Q: The target is a bacterial DUF427 domain-containing protein: MKAIWNGVVIAQSDDIVVVEGNHYFPESSLNRDYVTFSNHHTMSALKGQASYYSLLVNGEMNTDAAWYYPDPKPEAEEIKGRVAFWKGVKIEP

The starting design is a nanobody: QLQLVESGGGLVQAGGSMRLSCAASRNIRLDSVGWHRQAPGKQRELVAKIFRGVTSYADSVKGRFTISRDNTKNTVYLQMNSLKVEDTAVYYCMAKNSSSPLDYWGQGTQVTVSS

Structure prediction before any mutation:
């Protein structure tokens, strides 16, 4: 499974957890060359506090396009630290 | 910002019926809507859900509760029949697009089932 944005592979792994149709990639599969820090957070009543990364590819920023739960609620332990994508990031085999 | 408002809760005797409503503040195309509940001292649990047109229910409510949706009114309903004391909880409406980290929750409505 690959996560692709702006013509590059952001993450690639066969070790995917799918929750609610979202593909959760291992943190170690993330290509850090294309990832930048974000101080954005949101709260899910079911999963806990989400943290974000932005993507930076060829000078173009995709703000908060990746999310993860570093300390999730017990019901979401299976996705702890894993990274999912939105905002036009394409997921394909 | 999308707002969800629950109504219809209150006190009911065991064996009775109650209908909850959840009105959305704007016309939205969300592919997941549902009801969760939280009893005192317990974790919030899924009660009923419509996901991309498919209904599902917690085992404890199957055959007694029915979820439905009226897209023309931007409203989700939970029909609760044959109520039991163990159904006592705060009931929350939830909605989301499955391809987003964001979920939307109402403030909750209390349902109290007395014996």
């Amino acid at each position: 499974m690959k996560a692709i944005w702006n013509g590059v592979v952001i993450a690639q792994s066969d070790d995917i957890v799918v929750v609610e149709g979202n593909h959760y990639f291992p943190e170690s599969s993330l290509n850090r060359d294309y990832v930048t820090f974000s101080n954005h957070h949101t709260m899910s009543a079911l999963k806990g506090q989400a943290s974000y990364y932005s993507l930076l590819v060829n000078g173009e920023m995709n703000t908060d396009a990746a999310w993860y739960y570093p300390d999730p609620k017990p019901e979401a332990e299976e996705i702890k630290g894993r990274v999912a994508f939105w905002k036009g990031v394409k997921i394909e085999p | 910002q999308l707002q969800l408002v629950e109504s219809g809760g209150g006190l009911v005797q065991a064996g009775g019926s109650m209908r909850l409503s959840c009105a959305a503040s704007r016309n939205i195309r969300l592919d997941s809507v549902g009801w969760h509940r939280q009893a005192p001292g317990k974790q919030r649990e899924l009660v009923a859900k419509i996901f991309r047109g498919v209904t599902s229910y917690a085992d404890s409510v199957k055959g007694r509760f029915t979820i439905s949706r009226d897209n023309t009114k931007n409203t989700v309903y939970l029909q609760m029949n044959s109520l039991k004391v163990e159904d006592t909880a705060v009931y929350y409406c939830m909605a989301k697009n499955s391809s987003s980290p964001l979920d939307y929750w109402g403030q909750g409505t209390q349902v109290t089932v007395s014996s």

How does it sit on the target?

A: Every structure and outcome here is a computer prediction, with nothing measured. Numbering runs sequentially along each chain, without an antibody scheme.

The binder leans mainly on its CDR3 loop. Its S100, P101 and L102 gather around target W86, with P101 also against target Y52 and W67, and L102 against target T42. Binder D103 hydrogen-bonds to target S44, and binder S98 has a backbone hydrogen bond to target N22. Binder K96 forms a salt bridge with target E20 but lies near the target's like-charged K47. From the framework, H36 meets target L46, and W105 covers target A45 and L46.

Q: What does the binder mutation D103L do?

A: Computed binding goes down. Leucine cannot make aspartate's hydrogen bond to target S44, a likely cause, though this candidate has no reliable pose to inspect.

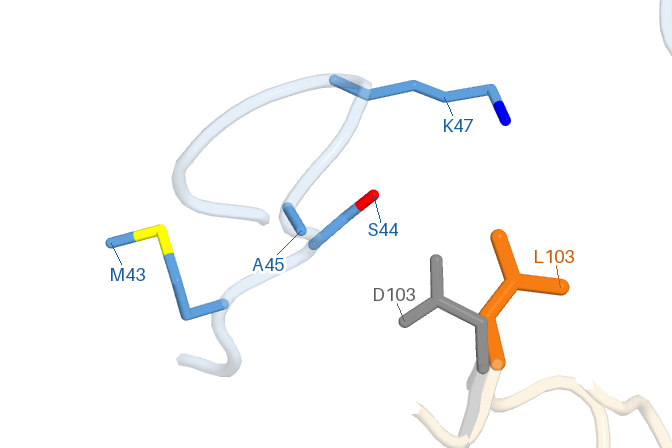
D103L is overlaid on the earlier pose, with the old side chain gray, the new one orange, and target M43, S44, A45 and K47 blue. Here and below, any dashes link polar atoms that lie close in one sampled model; only those that persist from model to model count as bonds in the text.

Q: And S100P?

A: It is predicted to be harmful, so the start remains the working design. Serine rests against target W86, while the proline's placement is uncertain. Its ring may restrict the loop's backbone unfavorably.

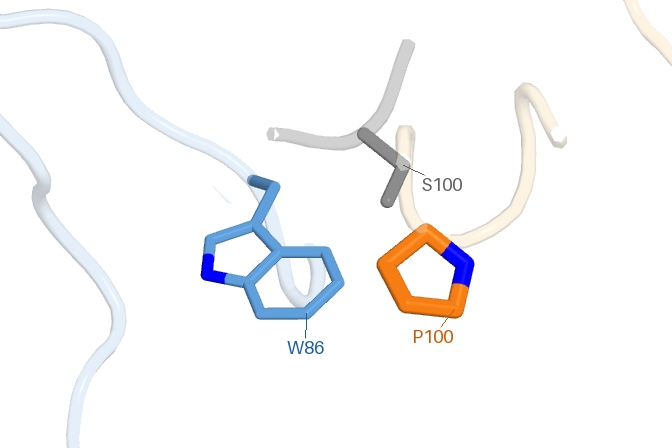
S100P is overlaid on the earlier pose beside target W86.

Q: What about N97I?

A: Computed binding goes up sharply, and this becomes the working design. Asparagine has no steady target contact, whereas I97 makes a backbone hydrogen bond to target N22, which binder S98 gives up. S98 now lies against target G21, and binder M94 against target L46. Binder K96 trades its salt bridge for packing with target E20 and loses the charge conflict with target K47. Since the new bond uses backbone, isoleucine probably helps by reshaping the loop.

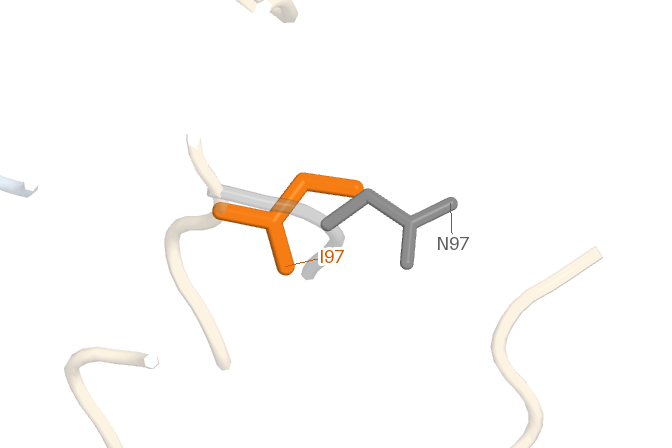
N97I is shown with no target residue near enough to draw.

Q: How does L102V fare?

A: It is predicted to be very harmful. Leucine touches target T42 and W86, and the shorter valine may fail to span them, though no dependable pose emerges to show this.

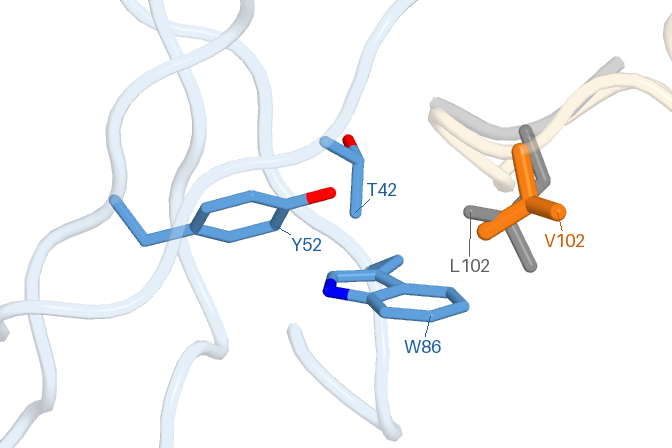
L102V appears with target T42, Y52 and W86.

Q: What happens with S32T, in CDR1?

A: Computed binding goes up, and the mutation is kept. Serine simply rests against target E20. Threonine also hydrogen-bonds to it and reaches target L46, so its extra methyl plausibly adds packing while orienting the hydroxyl. Elsewhere, binder H36 gains contact with target A45, binder K96 with target K47, and binder S98 forms a backbone-to-backbone hydrogen bond with target E20.

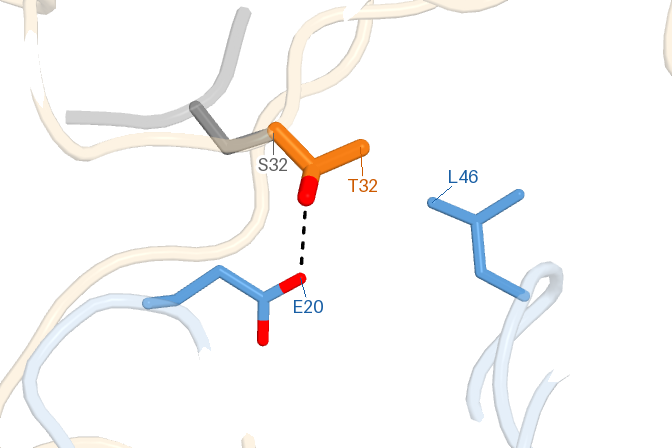
S32T appears with target E20 and L46.

Q: And S98Y?

A: Computed binding goes down steeply. Tyrosine still touches target G21, but the backbone bond to target E20 disappears, as does binder I97's bond to target N22. The new contacts of binder H36 and K96 also go, although binder D31 gains one with target E20. The bulky ring seems to displace the loop.

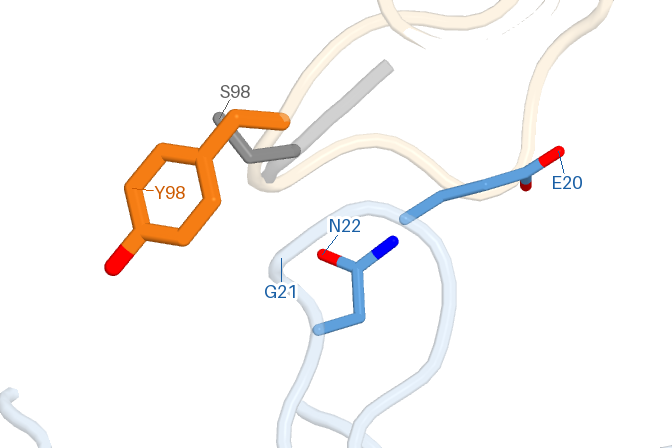
S98Y is shown near target E20, G21 and N22.

Q: What does S100P do now that N97I and S32T are present?

A: Here it is predicted to be very harmful. Serine's contact with target W86 again gives way to an uncertain pose, consistent with a backbone that accommodates proline poorly.

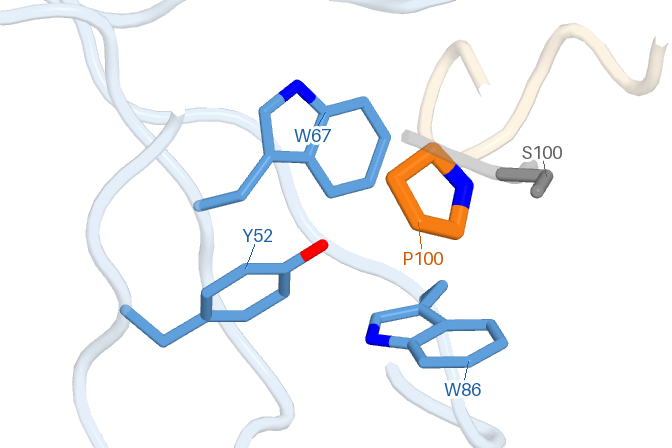
S100P appears with target Y52, W67 and W86.

Q: And S100F at the same position?

A: Computed binding goes far down, and the candidate cannot be placed reliably. An aromatic ring might seem a natural partner for target W86, but both replacements suggest that this spot needs serine's small size and backbone freedom.

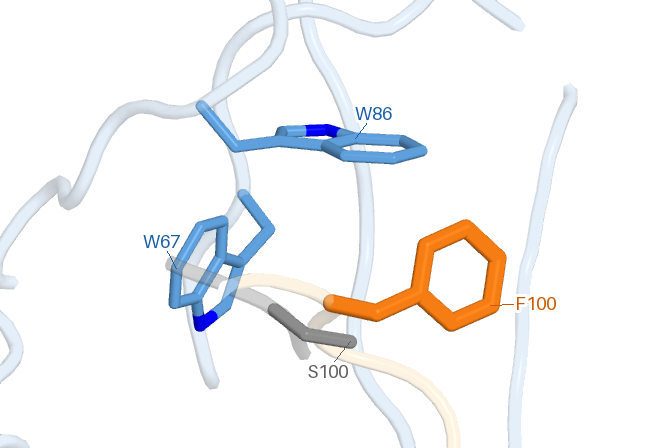
S100F is shown beside target W67 and W86.

Q: What about T32E?

A: The mutation is predicted to be strongly harmful. Threonine bonds to target E20 and touches target L46. Glutamate yields no trustworthy pose, but repulsion from the negatively charged target E20 is a reasonable explanation.

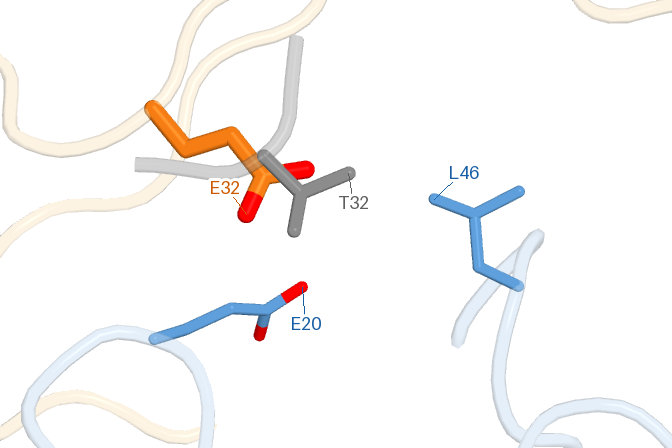
T32E appears with target E20 and L46.

Q: How does K96R compare?

A: Computed binding is about unchanged, so lysine stays. Arginine keeps the packing with target E20 and K47, adding a salt bridge to the former and hydrogen bonds to target S44 and Y69. Binder K49 and R52 gain salt bridges to target E75 and E78, respectively. These gains may be offset by arginine's charge near target K47 and by lost packing, of binder T32 with target L46 and binder F51 with target E20.

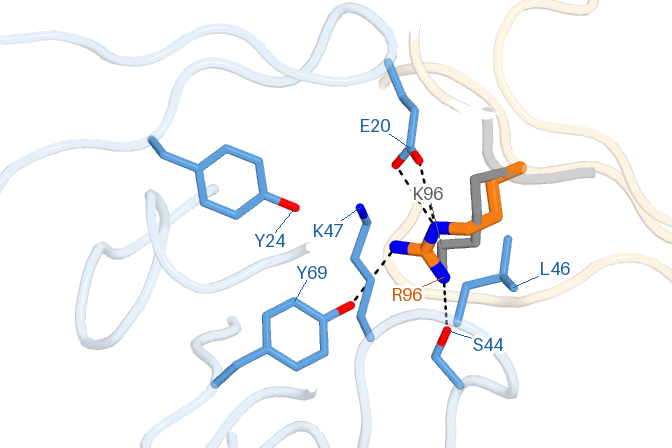
K96R is shown among target E20, S44, K47 and Y69.

Q: What does D31S do?

A: It is predicted to be helpful and joins the working design. Both residues only graze target E20, so the contacts do not explain the gain. Removing a negative charge near that glutamate may ease repulsion.

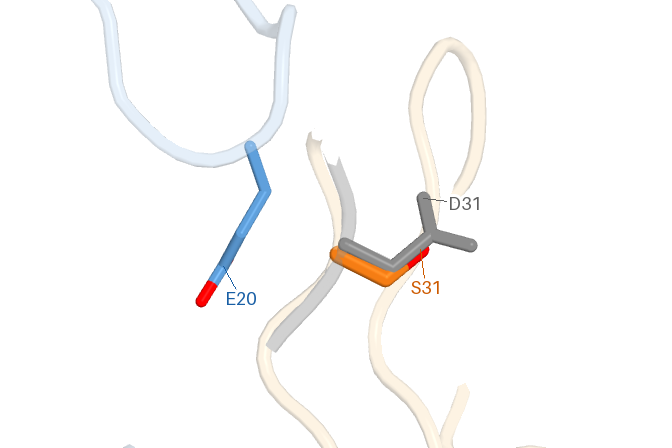
D31S appears beside target E20.

Q: And K96F?

A: Computed binding goes down. Phenylalanine meets target E20 and K47 as lysine does, but binder H36 loses target A45, and the binder's own L46 loses target L46. A rigid ring may nudge the framework away.

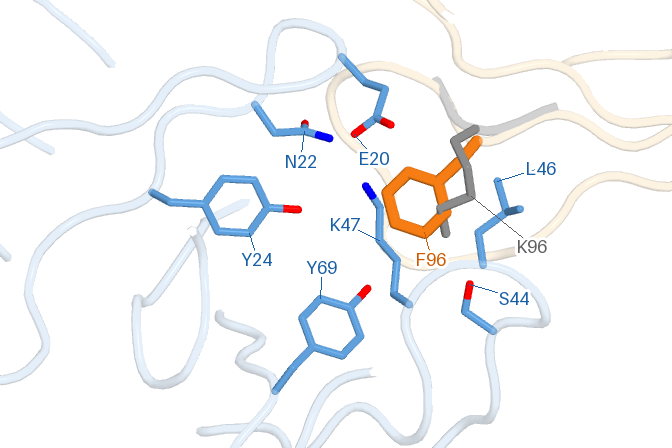
K96F is shown among target E20, S44, L46 and K47.

Q: What comes of M94A?

A: It is predicted to be very harmful. Methionine lies against target L46, which alanine hardly reaches, and binder L46 loses its contact there too. Binder L30, F51 and K96 gain contacts with target E20, V19 and L46, respectively, but these apparently cannot replace methionine's hydrophobic cover.

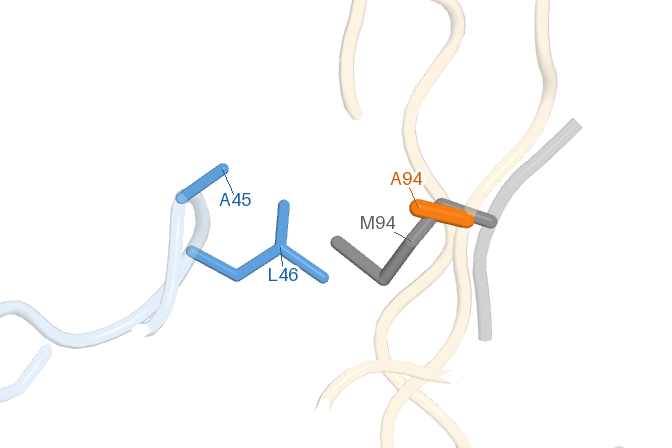
M94A appears with target A45 and L46.

Q: How about L30V?

A: It is predicted to be harmless, but brings no gain and is not kept. Leucine skims target E20 and G21, while valine sits more firmly against that glutamate. This contact seems to matter little.

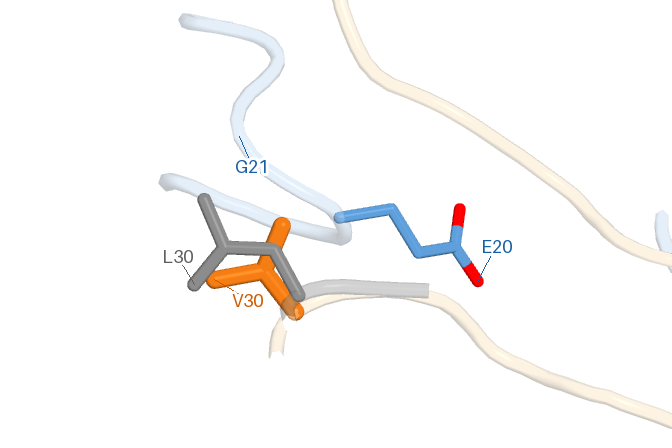
L30V is shown near target E20 and G21.

Q: And K96M?

A: Computed binding holds about level, and the working design keeps lysine. Methionine retains the contacts with target E20 and K47 and adds target S44 and L46. Taken with arginine and phenylalanine, this suggests that a long, flexible chain matters more here than charge.

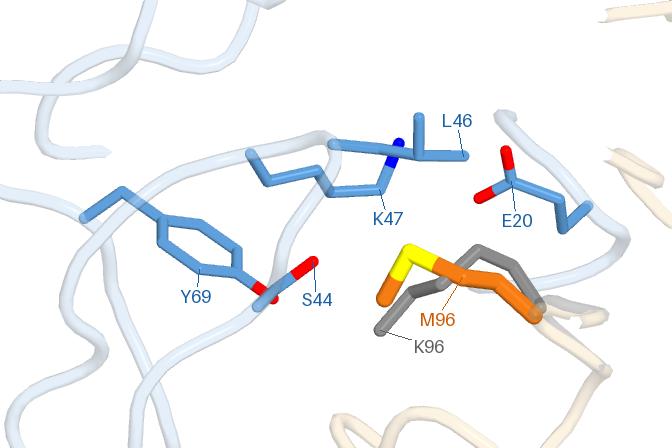
K96M appears among target E20, S44, L46 and K47.

Q: What does S99F change?

A: Computed binding stays much the same, so serine remains. Either residue bonds to target N22 through its backbone, which may explain the tolerance. Binder S98 gains a hydrogen bond to the backbone of target E20, without evident benefit.

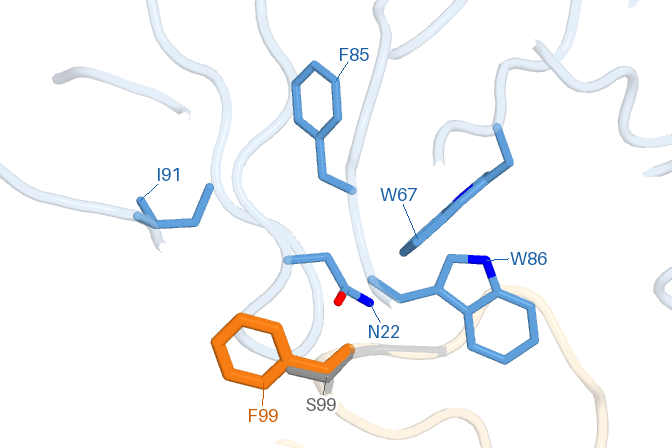
S99F is shown with target N22, W67, F85 and W86.

Q: And D103N?

A: Computed binding goes down sharply. Aspartate hydrogen-bonds to target S44 and the backbone of target A45, while the asparagine candidate has no settled pose. Since similarly sized asparagine and leucine both fall short, the site probably needs a carboxylate, with two oxygens that accept hydrogen bonds.

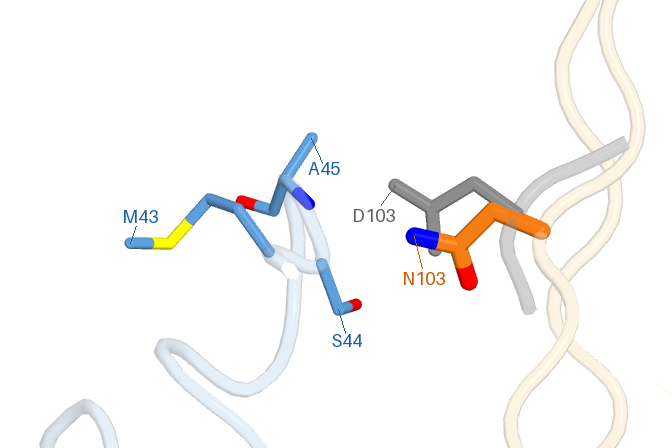
D103N is overlaid on the earlier pose beside target M43, S44 and A45.

Q: Which design comes out best overall?

A: The one carrying N97I, S32T and D31S, whose computed binding is far above the start's and whose interface is confidently modelled: QLQLVESGGGLVQAGGSMRLSCAASRNIRLSTVGWHRQAPGKQRELVAKIFRGVTSYADSVKGRFTISRDNTKNTVYLQMNSLKVEDTAVYYCMAKISSSPLDYWGQGTQVTVSS

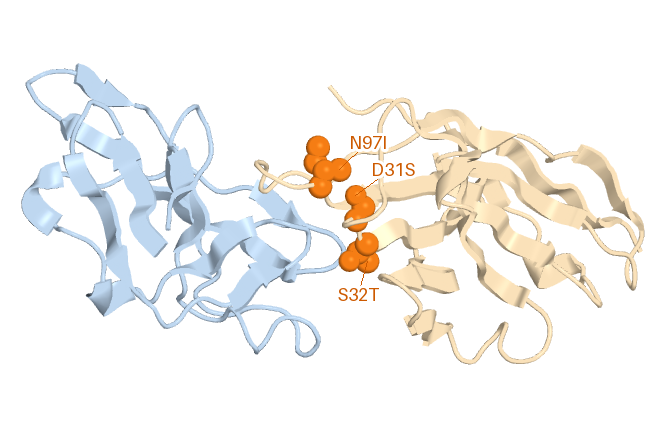
The final complex shows the target in pale blue and the binder in pale orange, with the side chains of binder S31, T32 and I97 as orange spheres.

Q: So what does this target want from a binder?

A: The predictions favor a CDR3 that fits the aromatic patch around target W86, using a small S100, the ring of P101 (not varied here) and a full-length L102. They favor binder D103's carboxylate at target S44 and A45, and binder M94's long hydrophobic chain over target L46. Along target E20 to N22, binder residues 97 to 99 bond through backbone, with isoleucine preferred at 97, a small serine at 98 and room for bulk at 99. Near target E20, the binder does best with threonine at 32, neutral serine at 31 and a flexible chain at 96.

On the binder, the predictions argue against acidic residues at 31 or 32, aromatic rings at 96, 98 or 100, proline at 100, shorter side chains at 94 or 102, and loss of the charge at 103.